# Mutating an antibody against a bacteriocin immunity protein

The starting design is an antibody Fv that sits across helices and loops of its target, a bacteriocin immunity protein from Bacillales.

Target sequence: MDKLTKEELIFLVKELMNPTLDNEKVSEYLDLLEKNVPHPAPSDLIFWSNEDYTAEQVVKIALNYKDE

Starting design: VH: QVQLQQSGAELVKPGASVKLSCKASGYRFTHFLMNWVRQRPEQGLEWIGWIDPYDGNTQYNEKFKGKATLTTDTSSSTAYMQLSRLTSEDSAVYFCARFFSSSYDTYWGQGTLVTVSA VL: DIVMTQSPATLSVTPGDRVSLSCRASQSVGYLLHWYQQKSHESPRLLIKYVSTRASGIPSRFSGSGSGSDFTLSINSVEPEDVGVYYCQNRGKGTATFGAGTKLELK

Predicted complex (target, then binder):
Amino acid sequence: MDKLTKEELIFLVKELMNPTLDNEKVSEYLDLLEKNVPHPAPSDLIFWSNEDYTAEQVVKIALNYKDE
Amino acid sequence: QVQLQQSGAELVKPGASVKLSCKASGYRFTHFLMNWVRQRPEQGLEWIGWIDPYDGNTQYNEKFKGKATLTTDTSSSTAYMQLSRLTSEDSAVYFCARFFSSSYDTYWGQGTLVTVSA
Amino acid sequence: DIVMTQSPATLSVTPGDRVSLSCRASQSVGYLLHWYQQKSHESPRLLIKYVSTRASGIPSRFSGSGSGSDFTLSINSVEPEDVGVYYCQNRGKGTATFGAGTKLELK
């Protein structure tokens, strides 16, 4: 499976930030996001963070994550 | 396999402090938040807070600010919770937990009983 | 603060019954609603995440539904091992809240 573009990742995050996103799509979009970023738990940036990140910020952090 | 092994039961006097530990194994400790949850006798679950072992960032339930202090030691993959100024209301079982994230499952420690008795 | 209200407090059932457990949030939580099971003398375990997605290893008799502020956990044919307390949980904006629980017991 080829990797998604930055723009596609931002789309996924924006959709996940929409509280009315179809439940069937939630798992699909989280799986796609997880497989396309080095961050181990990108859903935490969206749902669990005490920061008010934009979708663009989430994608930037997730893509720039350094796995030591 | 992922394991969260908590420290043993504590019997303490009112006014004292206690430091509970939660040793993680089977995964990269710094990749996931560590949560703490209280369960008083015959009562439900109360979320206390989380710590991010990656950078030490924390978030607390307002009810527990000033009561609980969360820390980690990444070299030993161990999370700690210090409870201060203990009263009988703090007698409970305390769990550490790694809540699910993305495709990763939830894991709970076995719980640590704290008994505050004069 | 979000309050999670679960009903009924206790539900007495016979094996084979179809049962529904209610969880209501004091304000909309979107799809950020999860269910846990705690059996006597055990740590809790995750049953359902994001309203309707079963966690790994959870039998298909468990299902979740709802949206916004009104959610249901269903067990379509209760088995004796399902006895325990069921908690809903919201997780959002860096915090978590559990409901008070519904105790499921056998008649």

Numbering runs sequentially along each chain. Heavy L33, W50 and F99 and light R91 surround target W48, while light Y31, L32 and Y50 lie against target F47. Serines in CDR-H3 hydrogen-bond to target E34, S43 and D44, and heavy R28 forms a salt bridge with target D67.

Every structure and change in binding here is computed, not measured.

## Heavy L33P and light L32Y

Would heavy L33P with light L32Y impair recognition? Yes, predicted recognition falls sharply.

The leucines originally touch target W48 and F47, and the mutant cannot be placed reliably. Proline may distort the backbone, or tyrosine may crowd the interface.

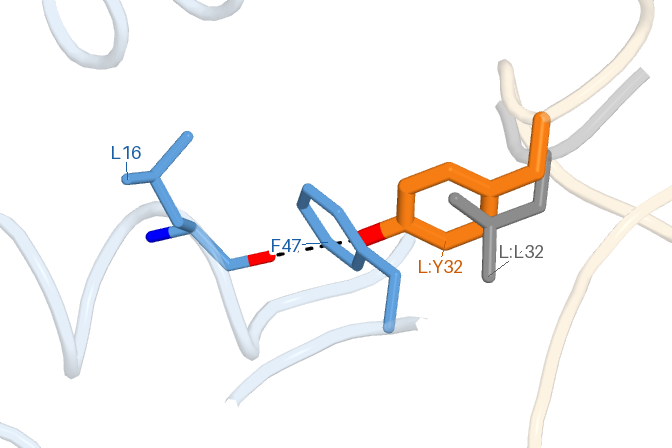
Light L32Y near target L16 and F47, with the old side chain gray, the new one orange and target residues blue. Here and below, any dashes link polar atoms that lie close in one sampled model; the text goes by what most predictions agree on, which may be fewer bonds.

## Heavy Y104L and light Y31G/S52R

Would discarding heavy Y104L with light Y31G/S52R mean missing a better binder? No, predicted binding declines steeply.

No dependable pose emerges. Light Y31 normally bonds to the backbone of target L16 and covers P19, V26 and F47. The other two positions only graze the target, so the missing ring is the likeliest cause.

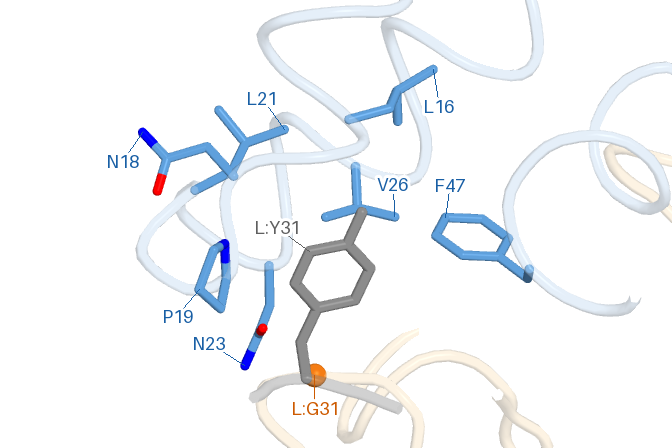
Light Y31G among target L16, P19, V26 and F47.

## Heavy N57T/S102W and light Y50G/R91K

Do these four mutations push affinity up or down? Far down, by prediction.

Heavy S102 normally bonds to target S43, and light Y50 covers target V26, L30 and F47. Bulk at the first site and a hole at the second could both hurt, though the mutant's placement is uncertain.

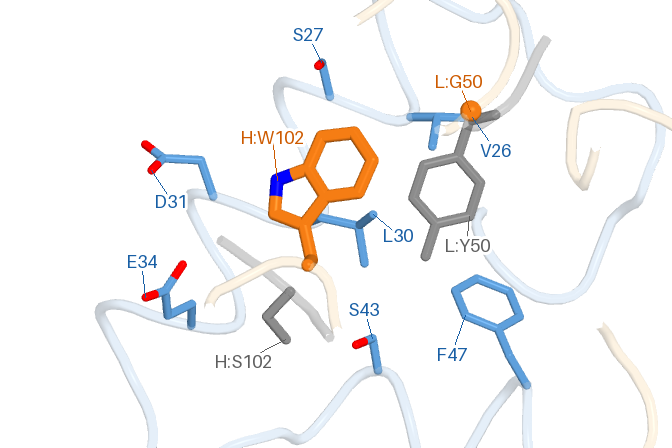
Heavy S102W and light Y50G with target V26, L30, E34, S43 and F47.

## Heavy L33F and light A96W

Is it true that heavy L33F with light A96W boosts affinity? No, modelled affinity drops heavily.

The leucine rests on target W48 and the alanine brushes it. Two larger rings may overfill that space, but there is no trustworthy structure to check.

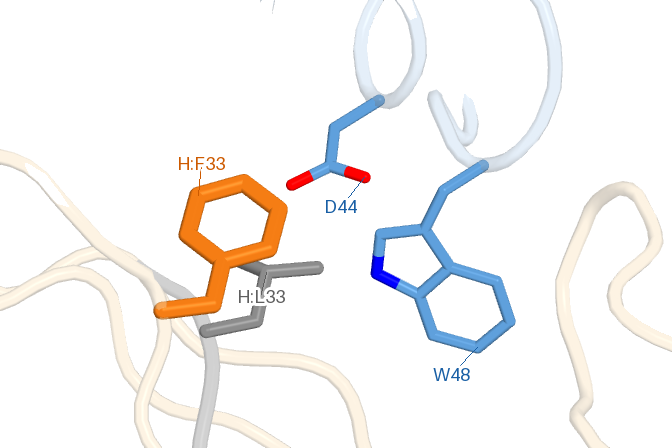
Heavy L33F beside target D44 and W48.

## Heavy Q59R/S101M/S102D and light T95I

Would this set weaken recognition? Yes, a large loss is predicted.

The pose is unresolved. Both heavy serines give up hydroxyls that bond to target S43 or D44, and the new aspartate may be repelled by target E34.

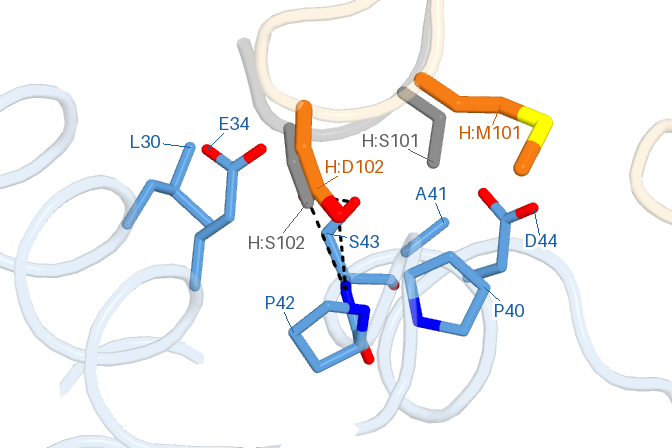
Heavy S101M/S102D with target E34, S43 and D44.

## Light G30N/Y31E/S52T

Would skipping light G30N/Y31E/S52T cost us a better binder? No, it is expected to bind far worse.

The mutant finds no convincing fit. Glutamate puts a charge where light Y31 meets nonpolar target P19, V26 and F47, probably a poor exchange.

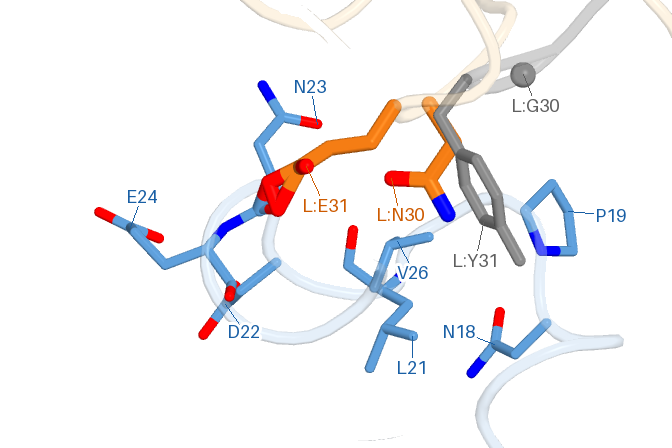
Light G30N/Y31E near target P19, L21 and V26.

## Heavy Y54S/S102K

Which way does heavy Y54S/S102K move affinity? Sharply down, the prediction says.

Heavy Y54 only skims target Y65 and K66, whereas heavy S102 bonds to target S43. Lysine might seem suited to nearby target E34, yet may be too long here. Without a reliable pose, that remains a guess.

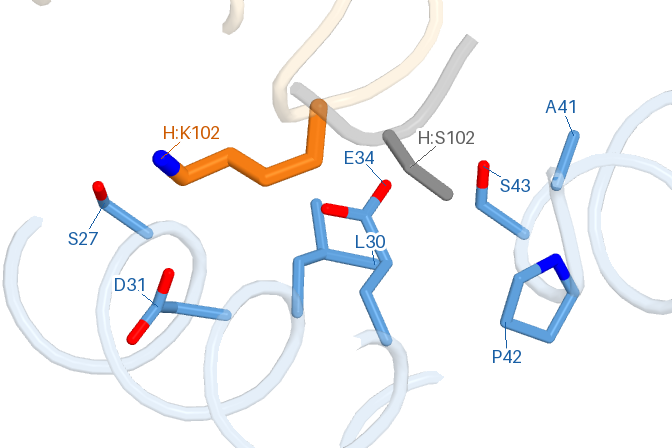
Heavy S102K near target D31, E34 and S43.

## Heavy R28H/T30Y/Y54M

Does heavy R28H/T30Y/Y54M raise affinity? No, computed affinity goes down.

Heavy M54 and H31 gain contact with target Y65, while heavy Y30 finds no lasting partner. The salt bridge to target D67 disappears, as does the bond from heavy S101 to target S43, and these losses may outweigh the gains. The starting design remains the running best.

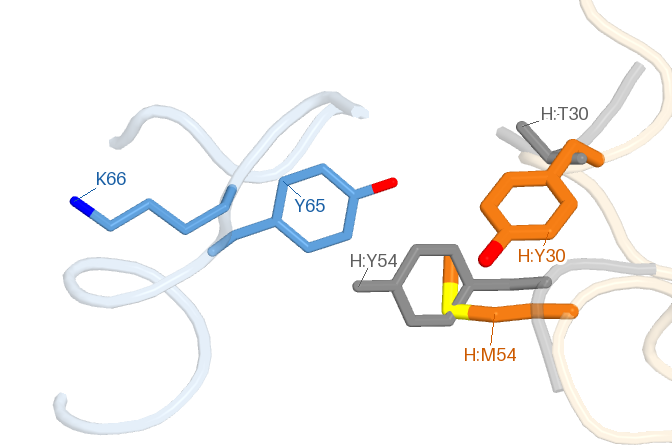
Heavy T30Y/Y54M with target Y65 and K66.

## Heavy S103L and light R91F

Would heavy S103L with light R91F impair recognition? No, predicted recognition improves greatly, and this becomes the running best.

Light F91 lies against both target F47 and W48, where arginine packed only on W48. An uncharged ring plausibly suits this aromatic pair. Heavy L103 keeps its backbone bond to target E34 and trades the side-chain bond for packing. Elsewhere, light G94 gains a backbone bond to target F47, while heavy S101 loses its bond to target S43.

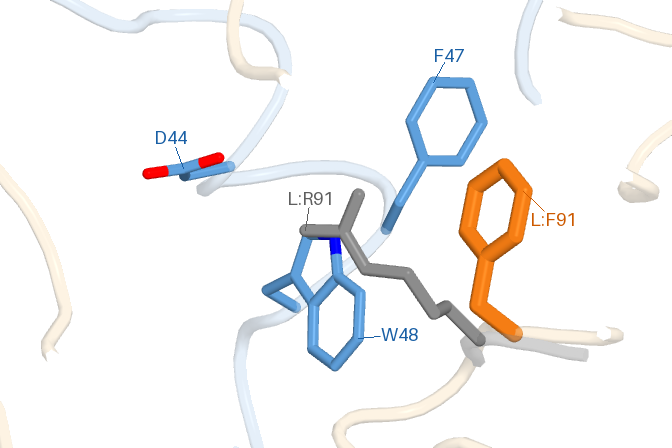
Light R91F with target D44, F47 and W48.

## Heavy L33Y/F99L

Would dropping heavy L33Y/F99L mean overlooking a better binder? No, modelled binding is much weaker.

Heavy Y33 still meets target W48, but heavy L99 loses the contact phenylalanine made there. Heavy L103 also loses its backbone bond to target E34, which heavy Y104 now engages. Opening the enclosure around the tryptophan is a plausible cost.

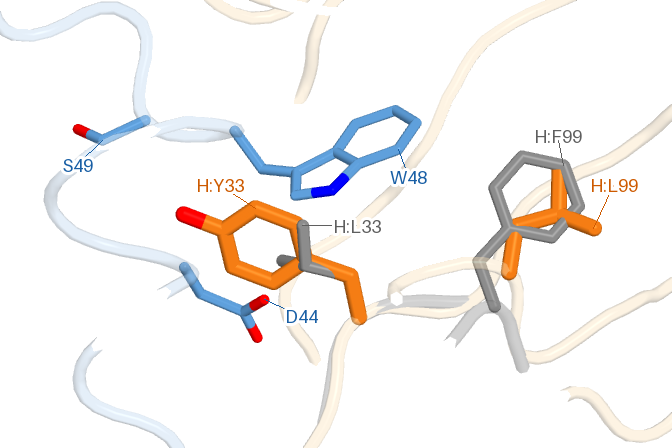
Heavy L33Y/F99L around target D44, W48 and S49.

## Heavy H31L/F32L/S102E and light F91W

Does this combination send affinity higher or lower? Much lower, as computed.

No placement is convincing. Heavy L31 cannot make histidine's bond to target D67, heavy E102 brings a like charge toward target E34, and light W91 may crowd target F47 and W48. Any of these could contribute.

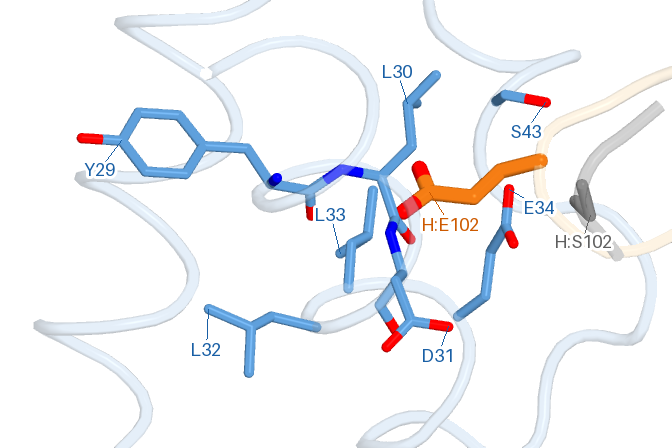
Heavy S102E, laid onto the earlier design's pose, near target L30, E34 and S43.

## Heavy F32Y/D52N/F100T and light K93N

Is it true that these mutations boost affinity? Yes, predicted affinity rises, and all four join the running best.

Heavy Y32 reaches target P40 as well as A41, and light N93 preserves the backbone bond to target F47. Heavy positions 52 and 100 have no stable target contact before or after. Since heavy S101 and S102 each lose a hydrogen bond, the contacts do not fully explain the gain.

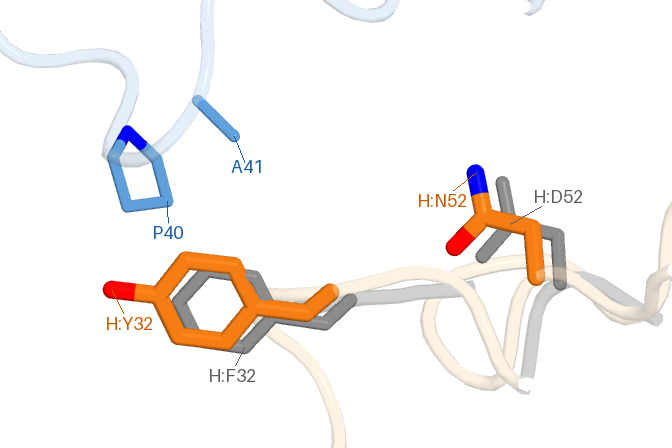
Heavy F32Y/D52N with target P40 and A41.

## Heavy Y32W and light V51P

Would heavy Y32W with light V51P harm recognition? No, it is predicted to hold about steady, and neither is kept.

Tryptophan covers target P40 and A41 just as tyrosine does. Light P51 settles against target N23 and heavy R28 reaches target E68, but light Y50 leaves target F47, perhaps balancing the gains.

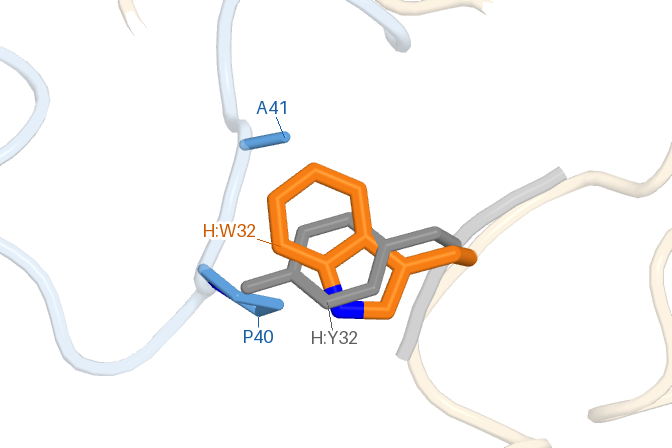
Heavy Y32W beside target P40 and A41.

## Heavy L103S and light T95V

Would setting aside heavy L103S with light T95V forfeit a better binder? No, predicted binding is about the same, so the running best stands.

Serine regains its side-chain bond to target E34, and valine grazes target W48 as threonine did. Undoing the leucine with so little effect suggests that light R91F drove the earlier gain, although no round isolates it.

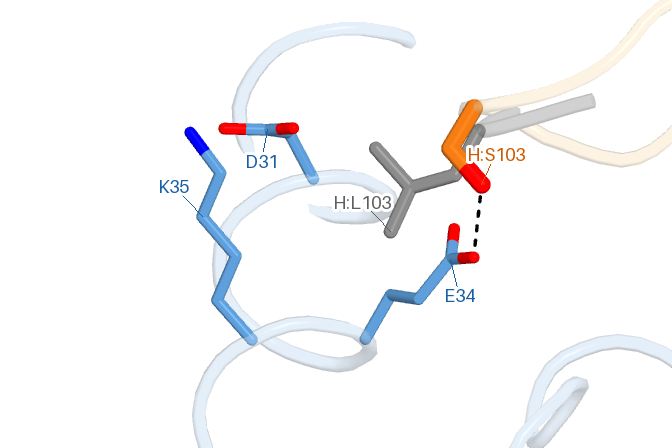
Heavy L103S near target D31, E34 and K35.

## Heavy N35S and light Y50K

Does heavy N35S with light Y50K push affinity up or down? Down by a wide margin, in the prediction.

The mutant's pose is uncertain. Heavy N35 only brushes target W48, so suspicion falls on replacing the light Y50 ring with a charge against nonpolar target V26, L30 and F47.

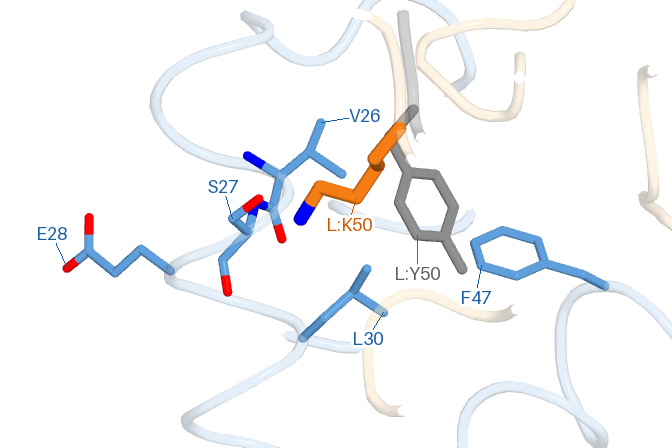
Light Y50K, laid onto the earlier design's pose, near target V26, L30 and F47.

## Heavy H31Q and light Y31F/G94Y

Would heavy H31Q with light Y31F/G94Y strengthen affinity? No, modelled affinity falls.

Light F31 keeps tyrosine's packing but loses the hydroxyl bond to the backbone of target L16. Light Y94 adds packing on target W48, S49 and N50 but gives up a backbone bond to S49. Those bonds may matter more than the ones heavy Q31 and S101 gain to target Y65 and D44, respectively.

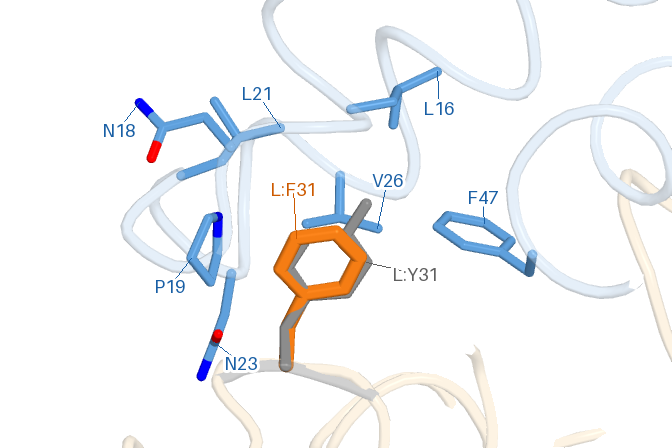
Light Y31F among target L16, P19, L21, V26 and F47.

## Heavy Y104D/T106S and light V29I

Would heavy Y104D/T106S with light V29I impair recognition? No, predicted recognition improves, and all three are carried forward.

Heavy D104 loses tyrosine's faint touch on target P40, heavy S106 has no lasting contact, and light I29 just reaches target P19. Heavy S101 regains its bond to target D44, while light Y50 and G66 lose contact with target F47 and N23, respectively. The contacts offer no clear explanation, and the effect may be indirect.

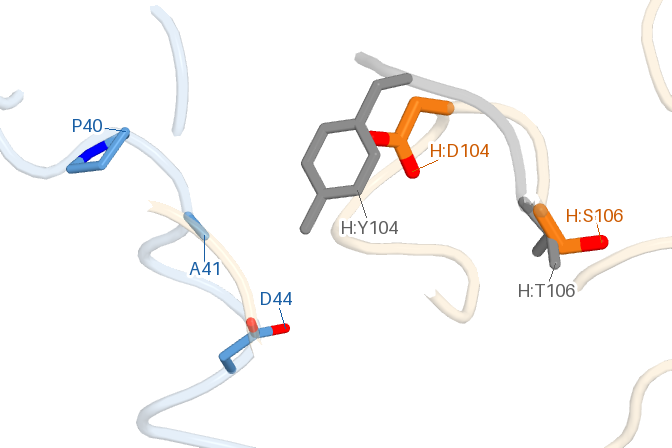
Heavy Y104D/T106S with target P40, A41 and D44.

## The resulting design

The overall best carries heavy F32Y/D52N/F100T/S103L/Y104D/T106S and light V29I/R91F/K93N. Its interface is modelled with confidence, and it is predicted to bind far better than the start.

Final design: VH: QVQLQQSGAELVKPGASVKLSCKASGYRFTHYLMNWVRQRPEQGLEWIGWINPYDGNTQYNEKFKGKATLTTDTSSSTAYMQLSRLTSEDSAVYFCARFTSSLDDSYWGQGTLVTVSA VL: DIVMTQSPATLSVTPGDRVSLSCRASQSIGYLLHWYQQKSHESPRLLIKYVSTRASGIPSRFSGSGSGSDFTLSINSVEPEDVGVYYCQNFGNGTATFGAGTKLELK

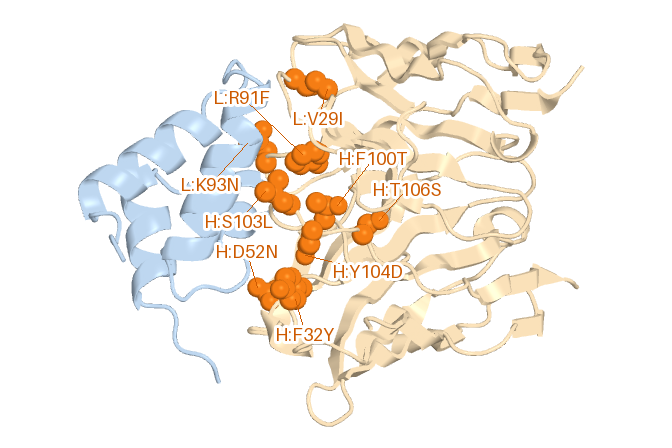
The final complex, with the target pale blue, the binder pale orange and side chains that differ from the start as orange spheres.

## What this target wants

Because the mutations come in groups, preferences at single positions are inferences. The predictions favor a close, nonpolar enclosure for target F47 and W48, built from heavy L33, W50 and F99 and light L32, F91 and A96. They also favor tyrosines at light 31 and 50 over the patch around target V26, with the first bonding to the backbone of target L16.

The polar contacts appear to suit small residues: serines at heavy 101 and 102 beside target E34, S43 and D44, and glycine at light 94 against the backbone of target F47 and S49. At the rim, the favored designs keep heavy R28 and H31 on target D67 and an aromatic heavy 32 on target A41. Heavy 103 seems to accept leucine or serine.

The predictions argue against bulky or charged residues at heavy 102, glycine or charge at light 31 and 50, proline or larger rings at heavy 33, and giving up the ring at heavy 99.